A phenylalanine on a helix of the target offers its ring to the binder, with a group of tyrosines to one side and a stretch of leucines and isoleucines to the other. The target is the HTH araC/xylS-type domain of HI_1052, an uncharacterized HTH-type transcriptional regulator from Haemophilus influenzae.

Target sequence: KRLNTALIAILQQPQNDWHIEQLAELATMSRANFIRIFQQHIGMSPGRFLTKVRLQSAAFLLKQSQQSVLAIALEVGYQSEAHFCKVFKNYYQLSPSQYRKS

The binder is a 92-residue miniprotein that meets the target mainly through its fourth and fifth helices.

Starting sequence: MSSLARYLKSLTADEAAEVVVSLFDRAERAGRDGLRQFKQDMLDVAEDFDDDEQDELFHALQQAIKREPTESALSAAIVFRLAIEEDRARRQ

Every structure and effect below is a computational prediction, untested by experiment. Each round makes one binder mutation in the parent sequence, the best design up to that point, and is judged against it.

## Round 1: position 74

With p.Leu74Ile, in helix 5, the modelled interface deteriorates sharply. Leu74 rests against target Asn4, Leu7 and Ile8, whereas the isoleucine variant cannot be placed on the target with confidence. The two side chains match in size and are both hydrophobic, so shape is the likely problem: isoleucine branches next to the backbone. Leu74 stays.

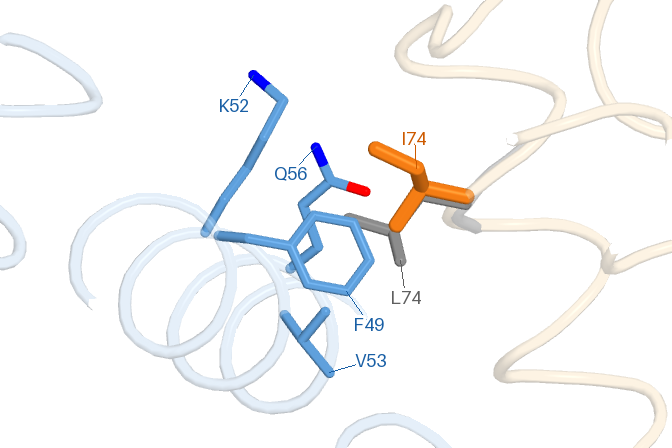
p.Leu74Ile, with the old binder laid onto the new pose, the old side chain in gray, the new in orange, and target Phe49, Lys52, Val53 and Gln56 in blue. Throughout, dashed lines are the polar contacts of just the one model drawn; the text goes by what most predictions agree on, which may be fewer bonds.

## Round 2: position 74

The mutation p.Leu74Val is expected to hurt badly. Valine still reaches target Leu7 and Ile8 but loses Asn4, and binder Asp52, Phe58 and Ile65 also give up some packing. Valine and isoleucine both branch at the beta carbon, which suggests that this helical position needs the shape of leucine. The parent sequence is unchanged.

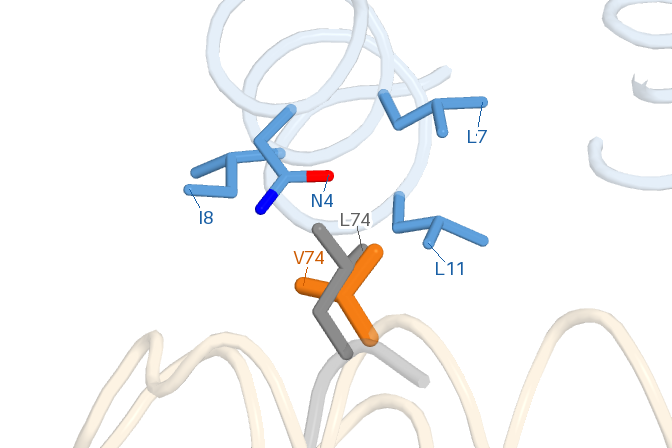
p.Leu74Val beside target Asn4, Leu7, Ile8 and Leu11.

## Round 3: position 62

For p.Gln62Phe, in helix 4, computed binding goes down steeply. Gln62 hydrogen-bonds to the backbone of target Leu11, which a phenyl ring cannot do. The variant has no reliable docked arrangement, so the missing bond and added bulk are only plausible causes. Gln62 is retained.

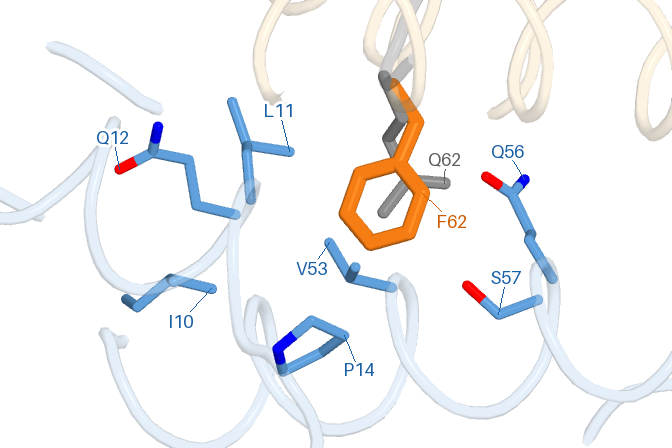
p.Gln62Phe with target residues including Leu11, Gln12, Pro14 and Ser57.

## Round 4: position 52

In helix 4, p.Asp52Ala is computed to be favorable. The aspartate forms a salt bridge with target Lys63 and a hydrogen bond with Tyr99, while alanine only grazes them. The contacts alone do not explain the gain. Perhaps those polar bonds fail to repay the cost of stripping water from a carboxylate, or alanine steadies the helix. Ala52 enters the parent sequence.

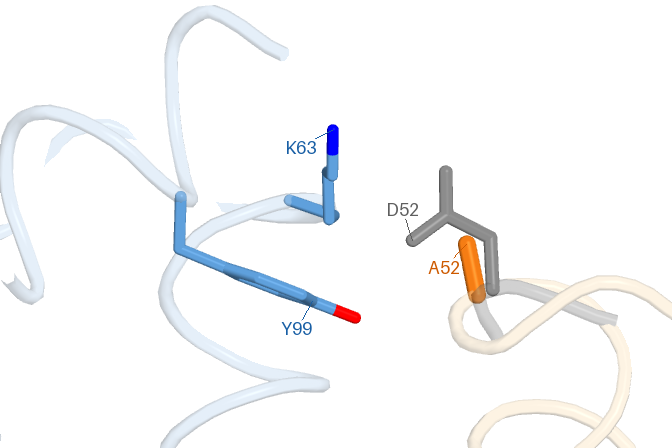
p.Asp52Ala next to target Lys63 and Tyr99.

## Round 5: position 82

The helix 5 variant p.Leu82Glu is expected to be a weaker binder. Leu82 lies in light contact with target Ile42 and Met44, and glutamate brushes His41 instead. Contacts elsewhere come and go, with binder Phe58 losing target Leu11 and binder Ile78 losing Leu7. A charge probably sits poorly beside this nonpolar patch, and the mutation is dropped.

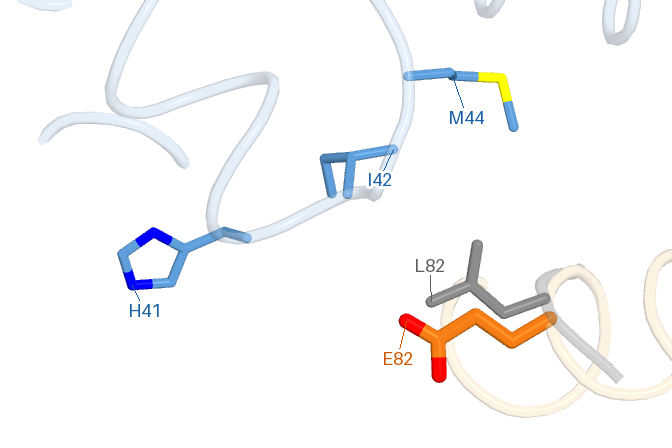
p.Leu82Glu near target His41, Ile42 and Met44.

## Round 6: position 54

After p.Gln54Ser, in helix 4, computed binding is about level. Neither side chain holds a consistent contact with the target, which may be why shortening it matters so little. The parent sequence keeps Gln54.

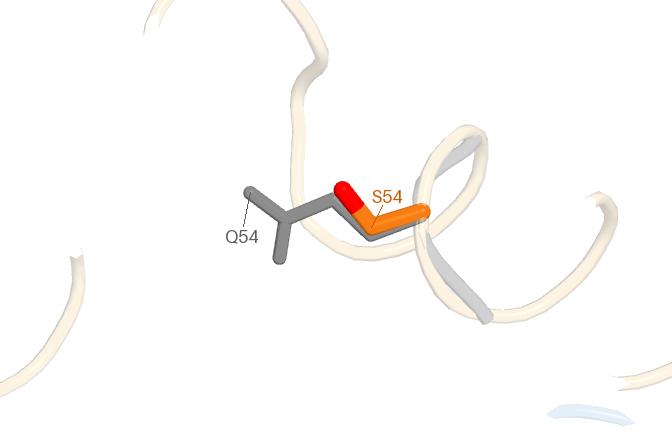
p.Gln54Ser, with no target residue near enough to draw.

## Round 7: position 55

With p.Asp55Ala, also in helix 4, the modelled interface improves. Asp55 lies against target Gln56 and hydrogen-bonds to Tyr92 and Tyr99. Alanine gives these up and settles against target Ala59 and Phe60. Nearby, binder Asp51 and the backbone of Ala52 engage target Tyr99, and binder Glu56 meets Phe60, although binder Arg88 loses hydrogen bonds to Tyr91 and Tyr92. A small nonpolar side chain seems to let this end of the helix seat more snugly. Ala55 is carried forward.

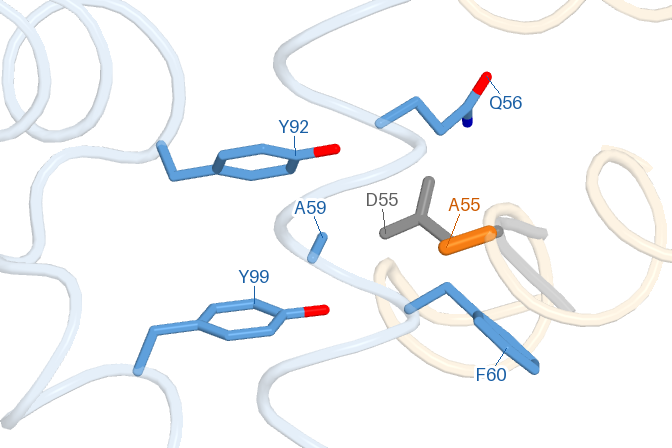
p.Asp55Ala among target Gln56, Ala59, Phe60, Tyr92 and Tyr99.

## Round 8: position 65

The helix 4 mutation p.Ile65Leu is computed to be roughly neutral. Leucine preserves the packing with target Leu11 and Gln12 and the backbone hydrogen bond to Gln12. It also reaches target Ile8, but binder Pro69 loses its own contact there, so the changes may cancel. Ile65 stays.

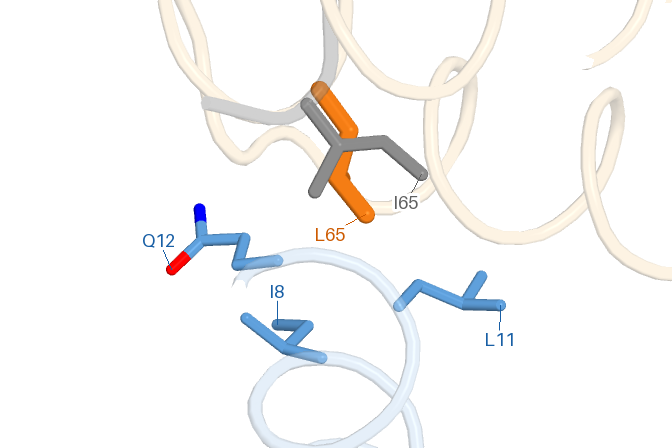
p.Ile65Leu beside target Ile8, Leu11 and Gln12.

## Round 9: position 81

For p.Arg81Leu, in helix 5, computed binding goes up. Arginine leans on target Phe49 and hydrogen-bonds to Gln56 and Tyr91, while leucine keeps only the Phe49 contact. Elsewhere, binder Ile84 now meets target Gln56, and binder Gln62 gains a hydrogen bond to Ser57. Leucine probably covers the aromatic ring without the penalty of partly burying a charge. Leu81 joins the parent sequence.

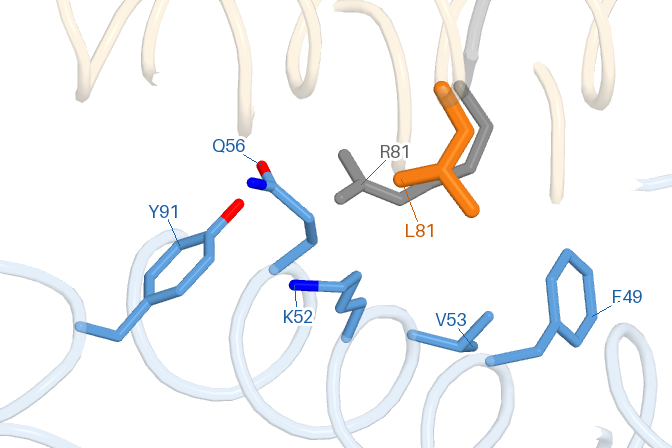
p.Arg81Leu with target Phe49, Lys52, Val53, Gln56 and Tyr91.

## Round 10: position 65

Repeated with Leu81 in place, p.Ile65Leu leaves the modelled interface about as good as before. Leucine again takes over target Ile8 from binder Pro69. Binder Lys66 gains a hydrogen bond to the backbone of target Gln12, while binder Gln62 loses its bond to Ser57. The exchange looks even, and Ile65 remains.

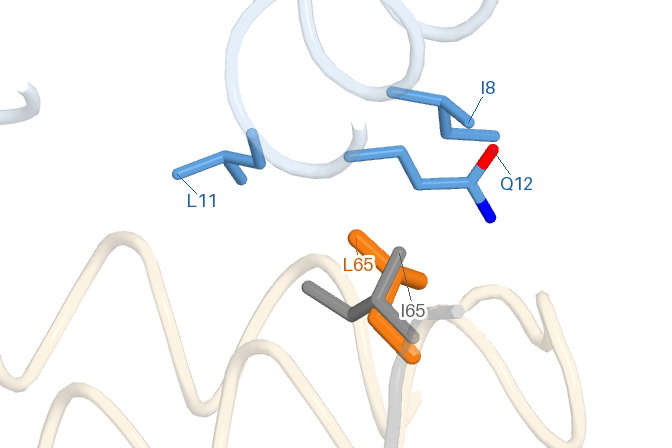
p.Ile65Leu with target Ile8, Leu11 and Gln12.

## Round 11: position 51

In helix 4, p.Asp51Leu is expected neither to help nor to hurt appreciably. Both side chains lie against target Tyr92 and Tyr99, while binder Arg88 loses some of its hold on Tyr91 and Tyr92 in the variant. Replacing an acid with a nonpolar residue is apparently no general recipe. Asp51 is kept.

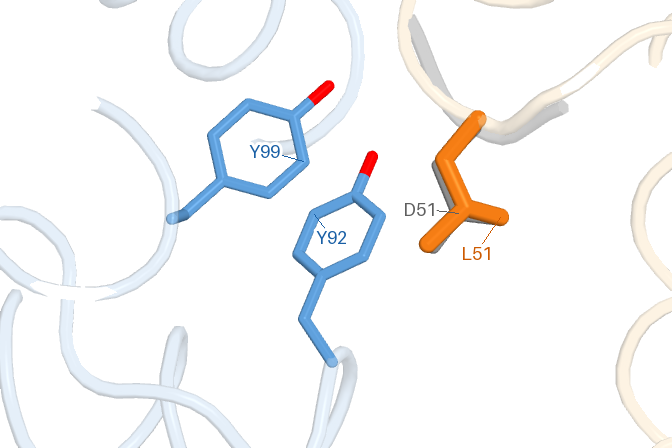
p.Asp51Leu next to target Tyr92 and Tyr99.

## Round 12: position 54

With p.Gln54Thr, computed binding holds steady. Glutamine and threonine each just skim target Gln56, and binder Ile84 loses its contact with that residue. Together with the serine result, this suggests a tolerant position at the margin of the interface. The parent sequence stands.

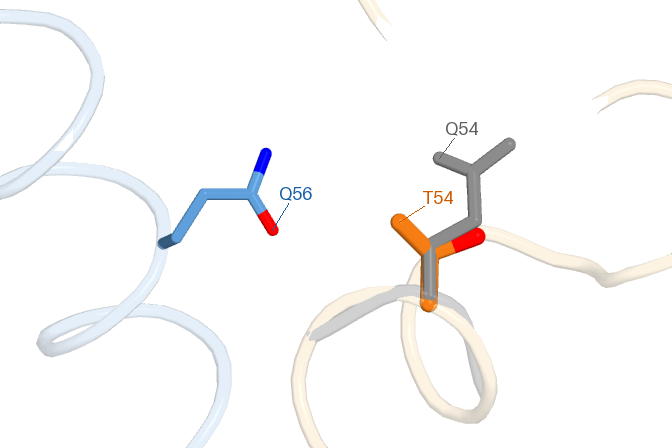
p.Gln54Thr near target Gln56.

## Round 13: position 88

The helix 5 variant p.Arg88Leu is expected to bind about as well as the parent sequence. Arginine lies along target Tyr91 and Tyr92 and hydrogen-bonds to the Tyr91 backbone, whereas leucine retains only the packing with Tyr91. Binder Gln92 picks up a bond to that backbone, which may compensate. Arg88 stays.

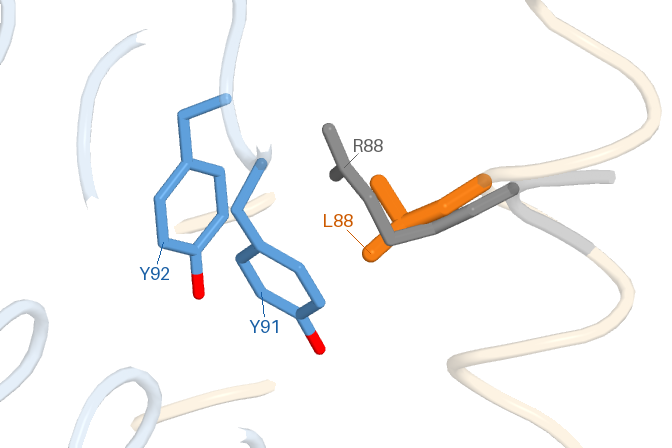
p.Arg88Leu beside target Tyr91 and Tyr92.

## Round 14: position 59

The mutation p.His59Met, in helix 4, is computed to make little difference. Methionine covers target Phe60 as histidine does and also reaches Ser57, while binder Phe58 loses contact with target Leu11. Either side chain appears adequate against the ring, and His59 is retained.

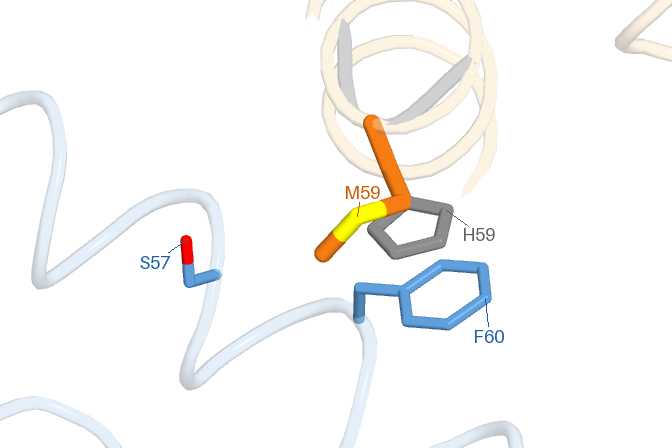
p.His59Met with target Ser57 and Phe60.

## The resulting design

The best design of the series carries p.Asp52Ala, p.Asp55Ala and p.Arg81Leu, and is expected to be a much stronger binder than the starting sequence. Its interface is predicted with confidence.

Final sequence: MSSLARYLKSLTADEAAEVVVSLFDRAERAGRDGLRQFKQDMLDVAEDFDDAEQAELFHALQQAIKREPTESALSAAIVFLLAIEEDRARRQ

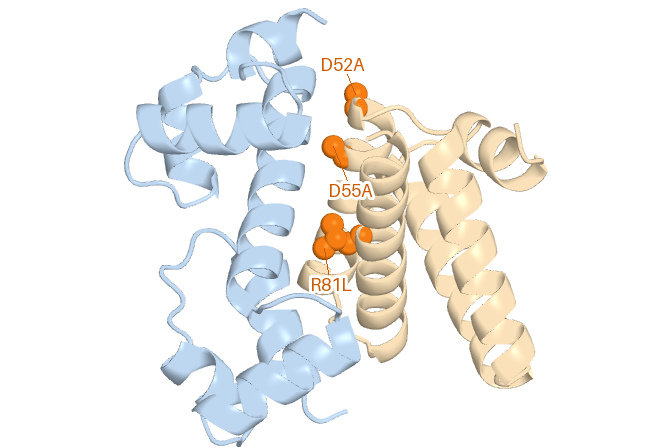
The whole complex, with the target in pale blue, the binder in pale orange, and side chains that differ from the start as orange spheres.

## What this target wants

The predictions favor leucine at binder position 74, against target Asn4, Leu7 and Ile8, and glutamine at 62, bonded to the Leu11 backbone and to Ser57. They prefer alanine to aspartate at 52 and 55, facing target Ala59, Phe60, Lys63 and Tyr99, and leucine to arginine at 81, over Phe49, even at the price of side-chain hydrogen bonds. Binder Phe58, against target Leu11, Val53 and Gln56, and binder Glu85, paired with Lys52 and Tyr91, also form part of the modelled interface, though neither is varied here.

Binder positions 51, 54, 59, 65 and 88 accept the replacements tried without a clear computed gain. The predictions favor avoiding beta-branched residues at 74, a bulky aromatic ring at 62, and an acidic side chain at 82, beside target Ile42 and Met44.